# Designing a minibinder against an 8-oxo-dGTP diphosphatase: a walk through the substitutions

The target is 8-oxo-dGTP diphosphatase from Alphaproteobacteria, an enzyme family known for clearing an oxidized DNA building block before it can be incorporated. The sequence may be one domain of the protein.

Target sequence: MIGVKITKVAACILKKKKKILIASRPHNKIFAGFYEFPGGKLKKNEFLLCGLEREILEELSIRINRNKVIFLKDYLIKRRGKEIHLNFFLCNEWAGEIKSMELQELKWVKLSDIFKYKMLTSNRKIIDSLCYLL

The site combines greasy and positively charged surface. Ile30 and Phe31 lie in a loop beside Asn28 and Lys29, with Phe34 on a neighboring strand. Around them are Arg25, Arg79, Arg80, Lys82 and Lys118, while Leu120 and Thr121 sit at one edge.

The binder is a 72-residue helical minibinder.

Starting design: NPLAEFAKKLGITIEEARSVYAFSKKQLKKAKKKAKKGDKEGKKKAEFLEKGIELLLKGSEDAEFLLDYFFN

The two are predicted to dock like this:
Amino acid sequence: MIGVKITKVAACILKKKKKILIASRPHNKIFAGFYEFPGGKLKKNEFLLCGLEREILEELSIRINRNKVIFLKDYLIKRRGKEIHLNFFLCNEWAGEIKSMELQELKWVKLSDIFKYKMLTSNRKIIDSLCYLL
Amino acid sequence: NPLAEFAKKLGITIEEARSVYAFSKKQLKKAKKKAKKGDKEGKKKAEFLEKGIELLLKGSEDAEFLLDYFFN
């Protein structure tokens, strides 16, 4: 099958009261200083929630409860010869203390303040929808 | 402006495109230092990045491979 390479991404909107967590990209990565919702690429043949749990543990040192996360929405970004499938989840509870494990800068922000931060364009559609989804 | 043209073709902001350019140049500088010490992987990386930067400065969407290379 000659065709489109699909990269699956899972990201989590961690919510505490009226604030949500955004994380800067660290200095050793492309787009350093831009903010995004925590998450990452799924490994080959990895289930979506398994990948989400792994990424969140790696990045923030917390354990989310996959049975209580809520799927919000997915998006498809089309490029030449590839597609990126972004999957966003809501998480209202977790075990452990949130810590920056990969040199990210973490910010708890109200949705109304989110555009004061340089958000990656890939996160724009979910941000535009959050007033309806939360 | 070639970076603005690249940004438009990829559907990202010009600020994001400038970040790609700046990061690529930083990585190229590191790769060239290794290449001067005879590091063959450094030389390969420098050549790869030089091509990507050339495409960025032409506003070519083909420079997108830099994103694939760096984005994890």

Helices 2 and 4 make most of its contacts. From helix 2, Glu15, Glu16, Ser19, Val20 and Phe23 face the target; from helix 4, Glu61, Asp62, Glu64, Leu67, Asp68, Phe70 and Phe71 do. Structures and outcomes alike are computed here, not taken from measured affinities. Each variant is compared with the parent, meaning the best design so far.

## 1. Asp62Glu + Phe70Trp

Both substitutions were in helix 4 of the binder. The variant was a poorer predicted binder than the parent, which stayed unchanged.

Asp62 had formed a salt bridge with target Arg80, whereas Glu62 made no lasting contact. Trp70 still packed on Ile30, as Phe70 had. New contacts from Phe71 to Leu120 and from Asn72 to Lys41 did not make up the difference. The lost charge pairing may be the reason, though the two substitutions were not separated.

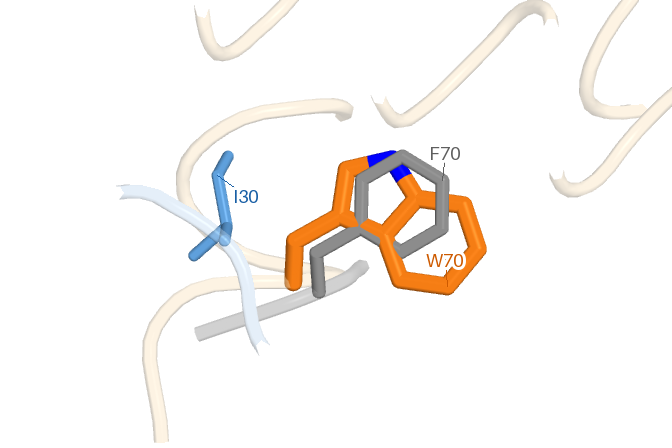
Close-up of Phe70Trp near target Ile30, with the old side chain in gray, the new one in orange and the target residue in blue. Throughout, dashed lines are the polar contacts of just the one model drawn; the text goes by what most predictions agree on, which may be fewer bonds.

## 2. Glu15Ser + Phe23Tyr

These two substitutions were in helix 2. The calculation disfavored the pair, so neither was carried forward.

Glu15 had packed on Phe34 and formed a salt bridge with Lys118; Ser15 kept only the Phe34 contact. Tyr23 still packed on Lys29 and Ile30, and its side chain gained a hydrogen bond to the backbone of Asn28. Serine has no charge to offer Lys118, which probably hurt, but Tyr23 cannot be judged from this pair.

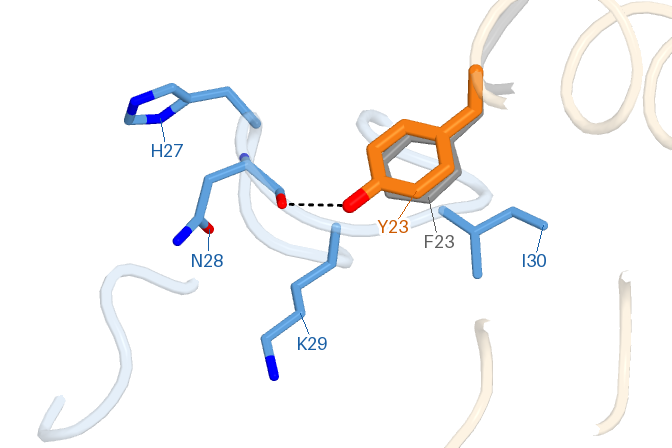
Close-up of Phe23Tyr with target residues His27, Asn28, Lys29 and Ile30.

## 3. Glu16Ala + Glu61Asn

One substitution was in helix 2, the other in helix 4. By the model, this variant was far less likely to bind, and the parent was kept.

In the parent, Glu16 packed on Phe31, Phe34, Leu120 and Thr121, and its side chain hydrogen-bonded to both the backbone and side chain of Thr121. Glu61 packed on Arg80 and paired with its charge. The variant's placement was too uncertain for its contacts to be read. Alanine cannot supply Glu16's hydrogen bonds, a plausible part of the loss.

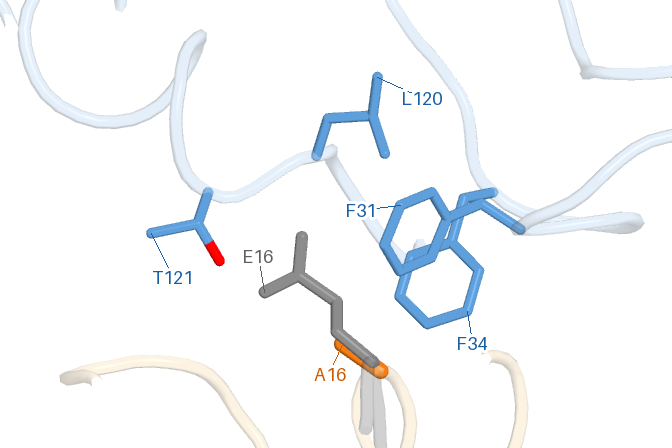
Close-up of Glu16Ala with target residues Phe31, Phe34, Leu120 and Thr121.

## 4. Glu61Asp + Leu67Asp

Here helix 4 received two aspartates. The variant was predicted to bind much worse and was dropped.

Glu61 had packed on and paired with Arg80, and Leu67 had packed on Phe31. No trustworthy arrangement emerged for the new side chains. Placing a charge where leucine had met an aromatic ring is a likely problem, although the shorter acid at 61 may also have contributed.

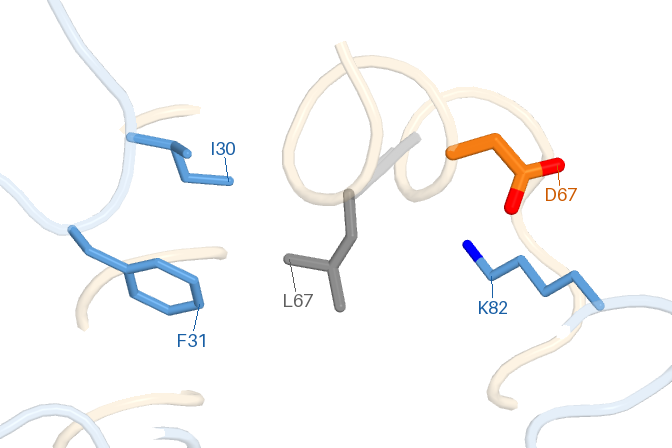
Close-up of Leu67Asp, with the variant laid onto the earlier design's pose, and target residues Ile30, Phe31 and Lys82.

## 5. Ser19Ile + Phe71Trp

This variant enlarged one side chain in helix 2 and another in helix 4. It was a better predicted binder than the parent, so Ile19 and Trp71 were both carried forward.

Ser19 had packed on Phe31 alone; Ile19 reached Phe31 and Phe34. Phe71 had packed on Arg25, Ile30 and Phe31. Trp71 packed on Arg25, Phe31 and Leu120, and its backbone hydrogen-bonded to Arg25. Some contacts were lost: Glu16 to Thr121, and Val20 to Ile30 and Phe31. The larger nonpolar surface probably helped, but the pair does not show which substitution mattered more.

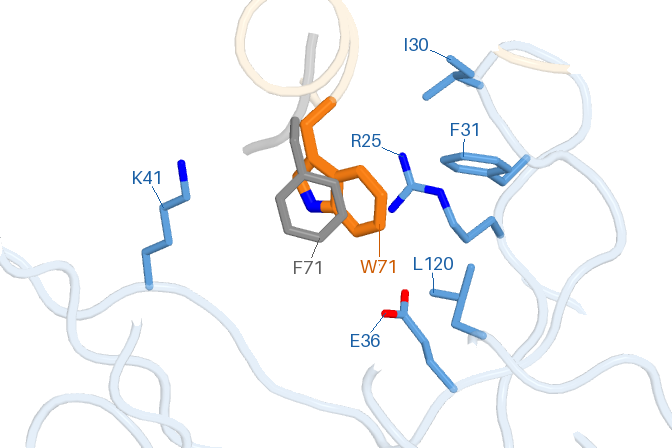
Close-up of Phe71Trp with target residues Arg25, Ile30, Phe31, Glu36, Lys41 and Leu120.

## 6. Glu61Phe + Phe70Met

Both substitutions were in helix 4. The calculation strongly disfavored them, and the parent kept Glu61 and Phe70.

Glu61 now packed on Arg80, while Phe70 packed on Ile30. The variant's own contacts could not be assigned with confidence. Phenylalanine removes a negative charge beside a basic residue, which may explain some of the drop; the effect of Met70 remains unresolved.

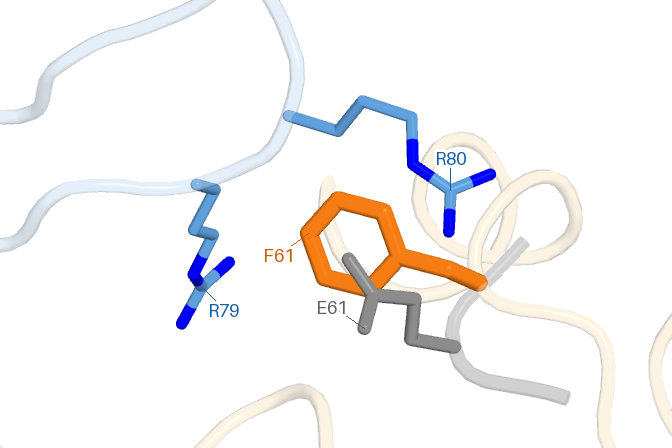
Close-up of Glu61Phe with target residues Arg79 and Arg80.

## 7. Glu15Trp + Glu64Tyr

Two acids, one on each main helix, became aromatic. The result was a much poorer predicted binder, and the parent did not change.

Glu15 had packed on Phe34 and paired with Lys118, but Trp15 held no lasting target contact. Tyr64 still packed on Arg79 and Lys82 without Glu64's salt bridges to them. Glu16 also lost Phe34, while the backbone of Asn72 gained a hydrogen bond to Lys29. Losing two negative charges against a basic surface is the likeliest explanation.

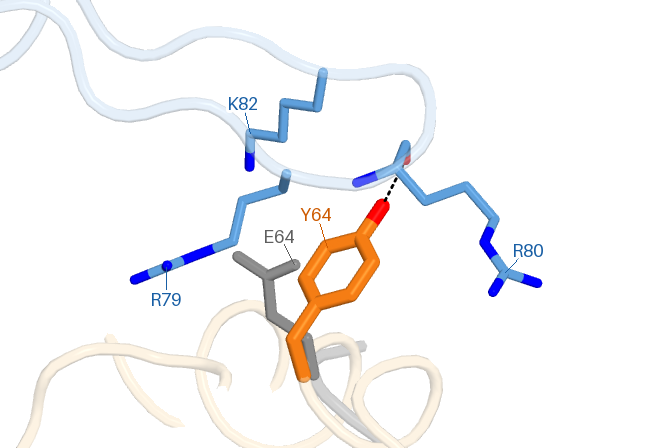
Close-up of Glu64Tyr with target residues Arg79, Arg80 and Lys82.

## 8. Glu15Arg + Glu61Tyr

This variant reversed the charge at 15 and removed it at 61. It was predicted to bind far worse, so both glutamates remained.

Glu15 had paired with Lys118 and packed on Phe34; Glu61 had packed on Arg80. The replacements had no reliably modelled position. Arg15 would place positive charge near Lys118, where repulsion is a reasonable suspicion.

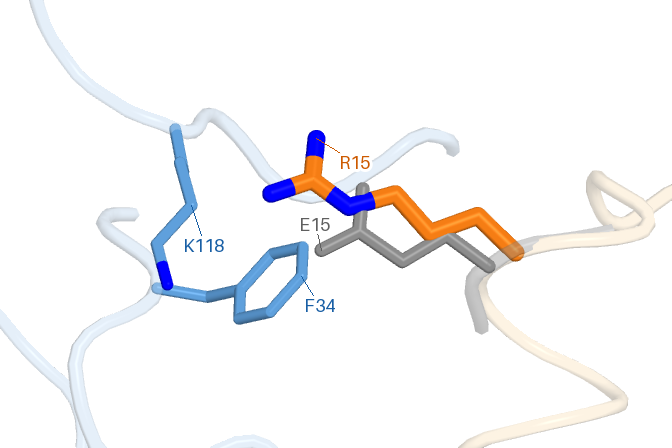
Close-up of Glu15Arg with target residues Phe34 and Lys118.

## 9. Ile19Asn + Trp71Tyr

Both positions altered in variant 5 changed again. By the model, the new pair was far less likely to bind, and Ile19 and Trp71 stayed.

Ile19 had packed on Phe31 and Phe34. Trp71 had covered Arg25, Phe31 and Leu120, with a backbone hydrogen bond to Arg25. The variant's interface was not resolved well enough to compare. Polar Asn19 suits two aromatic neighbors poorly, but the smaller Tyr71 could equally be responsible.

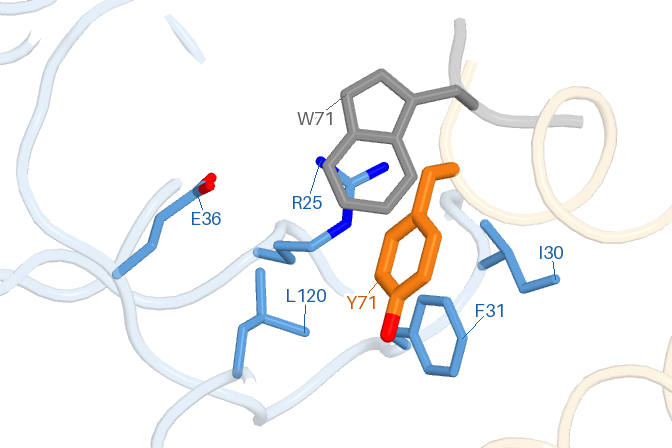
Close-up of Trp71Tyr, with the variant laid onto the earlier design's pose, and target residues Arg25, Ile30, Phe31, Glu36 and Leu120.

## 10. Asp62Glu + Glu64Leu

Asp62Glu returned, now with a different partner in helix 4. The variant was disfavored by the calculation, leaving the parent in place.

This time Glu62 kept the salt bridge with Arg80 and also packed on it. Leu64 still packed on Arg79 but lost Glu64's salt bridges with Arg79 and Lys82. Glu16 lost its contact with Phe34 as well. The missing charge at 64 is the more visible cost.

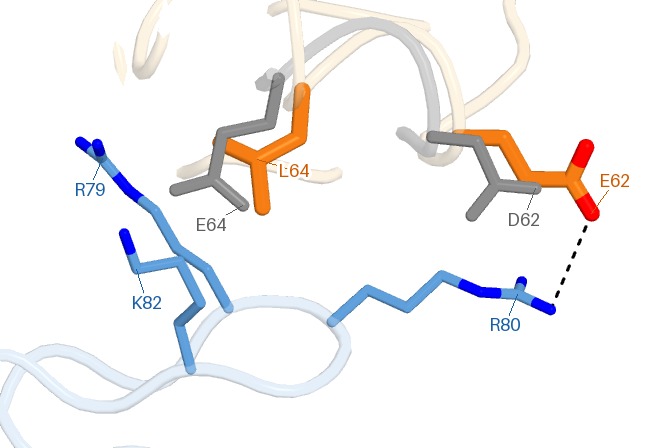
Close-up of Glu64Leu and Asp62Glu with target residues Arg79, Arg80 and Lys82.

## 11. Ile19Thr + Asp62Asn

One substitution was in helix 2 and one in helix 4. Together they made a far poorer predicted binder, and neither was kept.

Thr19 retained Phe31 but lost Phe34. Asn62 replaced the salt bridge to Arg80 with a hydrogen bond. Val20 regained packing on Ile30 and Phe31. Asparagine's lack of charge may have weakened the Arg80 contact, yet these modest changes do not account for so large a fall.

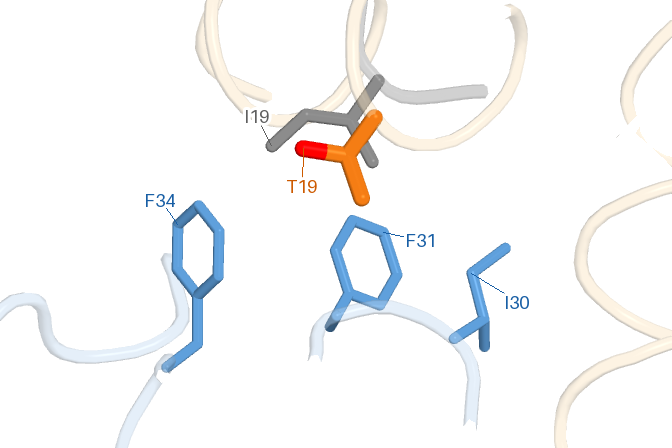
Close-up of Ile19Thr with target residues Ile30, Phe31 and Phe34.

## 12. Ile12Ser + Trp71Asp

This variant changed a loop residue and the large aromatic of helix 4. It was predicted to bind worse than the parent, which was retained.

Ile12 had only grazed Arg79 and Thr121; Ser12 grazed Thr121 alone. Asp71 formed a salt bridge with Arg25 but gave up Trp71's packing on Phe31 and Leu120 and its backbone hydrogen bond. Val20 regained Ile30 and Phe31. One charge pair probably did not repay the lost aromatic surface.

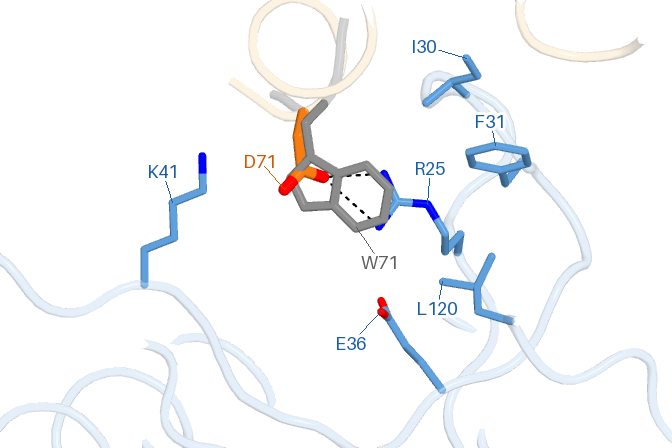
Close-up of Trp71Asp with target residues Arg25, Ile30, Phe31, Glu36, Lys41 and Leu120.

## 13. Glu15Phe + Asn72Glu

Helix 2 gained an aromatic residue, and the binder's last residue became acidic. The calculation favored the parent over this variant, so nothing changed.

Phe15 still packed on Phe34 but lost the salt bridge with Lys118. Residue 72 brushed Lys29 both before and after. Phenylalanine's missing charge is the clearest candidate for the decline.

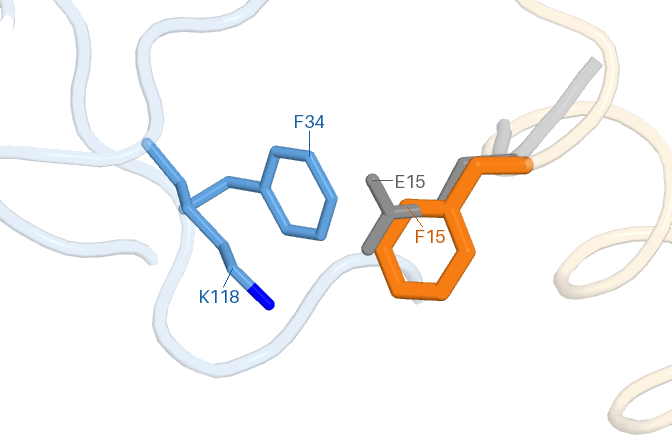
Close-up of Glu15Phe with target residues Phe34 and Lys118.

## 14. Ile19Ser + Lys58Gln

This variant restored the original serine at 19 and changed a helix 3 residue. It was about as likely to bind as the parent, by the model, and was not carried forward.

Ser19 kept Phe31 but lost Phe34, while residue 58 had no lasting target contact in either form. Trp71 lost its backbone hydrogen bond to Arg25 and its packing on Arg25 and Phe31. In return, Glu16 regained Thr121, and Val20 regained Ile30 and Phe31. These gains and losses may have balanced.

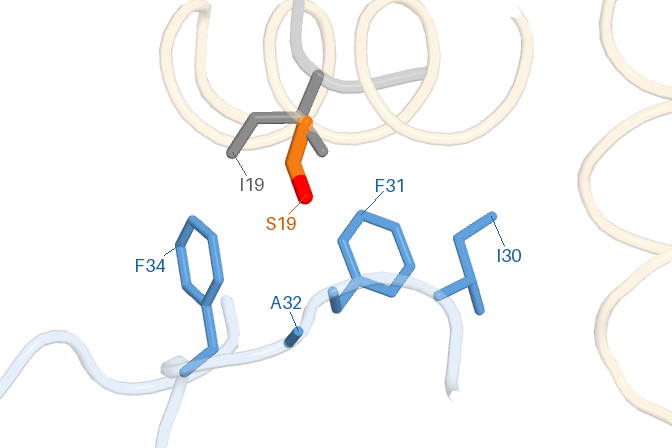
Close-up of Ile19Ser with target residues Ile30, Phe31, Ala32 and Phe34.

## 15. Glu15His + Glu16Asp

Neighboring glutamates in helix 2 were replaced. The variant was predicted to bind much worse, and both glutamates stayed.

Glu15 had paired with Lys118; Glu16 had packed on Phe31 and Phe34 and hydrogen-bonded to Thr121. The variant gave no dependable view of either replacement. Asp16 keeps the charge but is shorter, so reduced reach may matter, with His15 a possible contributor.

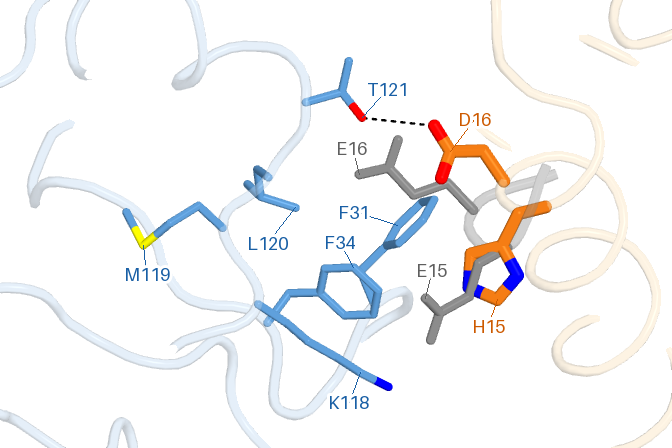
Close-up of Glu16Asp and Glu15His with target residues Phe31, Phe34, Lys118, Met119, Leu120 and Thr121.

## 16. Glu16Asn + Phe70Leu

This variant paired a polar change in helix 2 with a smaller nonpolar residue in helix 4. It was a far poorer predicted binder, and the parent held.

Glu16's packing and Thr121 hydrogen bonds were at stake, as was Phe70's packing on Ile30. The new interface could not be read reliably. Asn16 is both shorter and uncharged, a plausible handicap, while Leu70 gives up an aromatic ring.

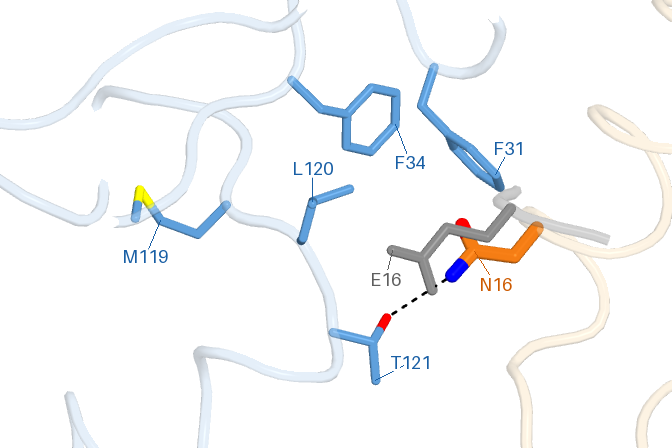
Close-up of Glu16Asn with target residues Phe31, Phe34, Met119, Leu120 and Thr121.

## 17. Thr13Ser + Phe23Tyr

Phe23Tyr came back, this time with a small loop substitution. The variant was more likely to bind, by the model, and Ser13 and Tyr23 joined the parent.

Thr13 had only grazed Thr121; the backbone of Ser13 hydrogen-bonded to it. Tyr23 packed on Ile30, just as Phe23 had. Glu16 regained Thr121, and Val20 regained Phe31. The added contacts around Thr121 may have helped, but the substitutions were not tested apart.

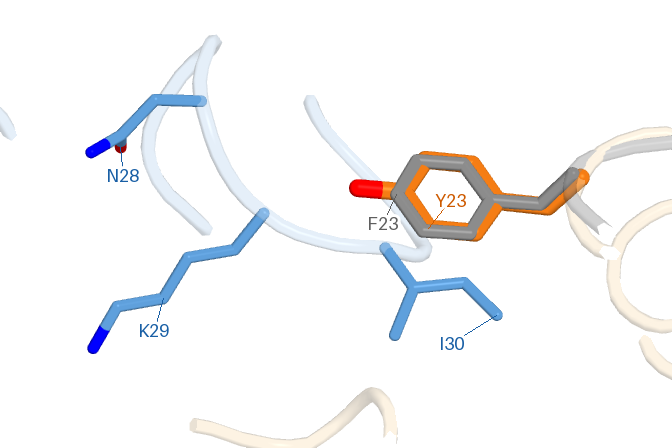
Close-up of Phe23Tyr with target residues Asn28, Lys29 and Ile30.

## 18. Leu10Ile + Ile12Leu

Two nonpolar residues near the start of the binder changed shape. This variant was favored by the calculation, and both substitutions were carried forward.

Ile10 kept Leu10's packing on Arg79 and its backbone hydrogen bond to that residue. Leu12 grazed Thr121, as Ile12 had. The backbone hydrogen bond from Ser13 to Thr121 disappeared. The listed contacts therefore do not explain the improvement.

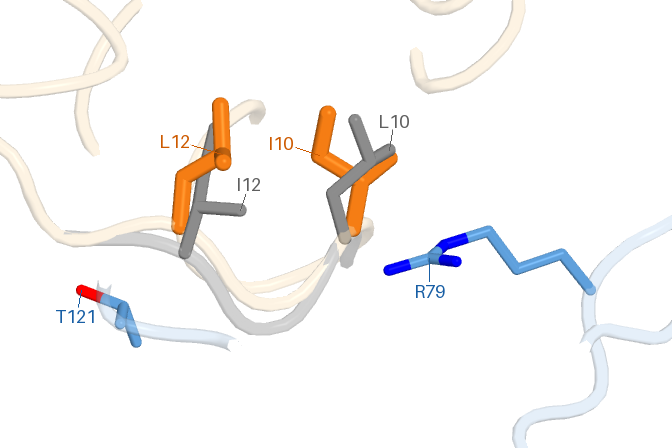
Close-up of Leu10Ile and Ile12Leu with target residues Arg79 and Thr121.

## 19. Asp62Ala + Asp68Phe

Two helix 4 acids became nonpolar. The result was a poorer predicted binder, so the parent kept both aspartates.

Ala62 merely grazed Arg80, losing the salt bridge. Phe68 packed on Lys82 and Ile84 but lost Asp68's salt bridge with Lys82, and Glu64 lost its own pairing there. Added nonpolar contact probably did not offset the missing negative charge.

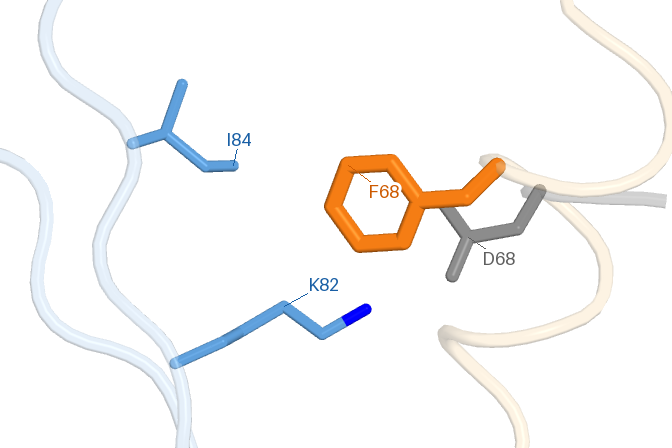
Close-up of Asp68Phe with target residues Lys82 and Ile84.

## The final design

The best design was the parent left by variant 18. It carries Leu10Ile, Ile12Leu, Thr13Ser, Ser19Ile, Phe23Tyr and Phe71Trp, and is predicted to bind far better than the starting design. Its modelled interface is confident, but whether it binds in reality is unknown.

Final design: NPLAEFAKKIGLSIEEARIVYAYSKKQLKKAKKKAKKGDKEGKKKAEFLEKGIELLLKGSEDAEFLLDYFWN

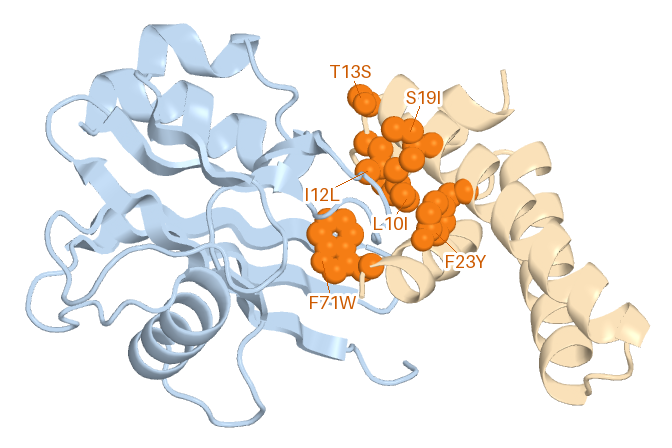
The whole final complex, with the target in pale blue, the binder in pale orange and the side chains that differ from the start as orange spheres.

## What this target wants from a binder

The predictions favor acids facing the basic rim. Glu15 pairs with Lys118, Asp62 with Arg80, Glu64 with Arg79 and Lys82, and Asp68 with Lys82. Every variant that replaced one of these was predicted to bind worse, though always alongside another change. Glu61 also looks worth keeping: Asn, Asp, Phe and Tyr all appeared in much poorer variants, again never alone.

At position 16, the predictions favor glutamate, which combines packing on Phe31 and Phe34 with side-chain hydrogen bonds to Thr121. Ala, Asp and Asn all accompanied large losses, so neither charge alone nor polarity alone seems enough.

The greasy center favors nonpolar side chains at 67 and 70 and a large aromatic at 71. Leu67 meets Phe31, Phe70 meets Ile30, and Trp71 spans Arg25, Phe31 and Leu120. Avoid an acid at 67 or 71; Tyr71 also fared badly, but together with Asn19. Position 19 is less settled: Ile is in the best design, yet Ser with Lys58Gln did about as well. Tyr23 is acceptable in the right company, having appeared in both a poorer and a better variant.

Near Arg79 and Thr121, Ile10, Leu12 and Ser13 belong to the favored design, but their separate contributions are unknown. Overall, the predictions favor keeping the acidic rim and the nonpolar center together, rather than trading one for the other.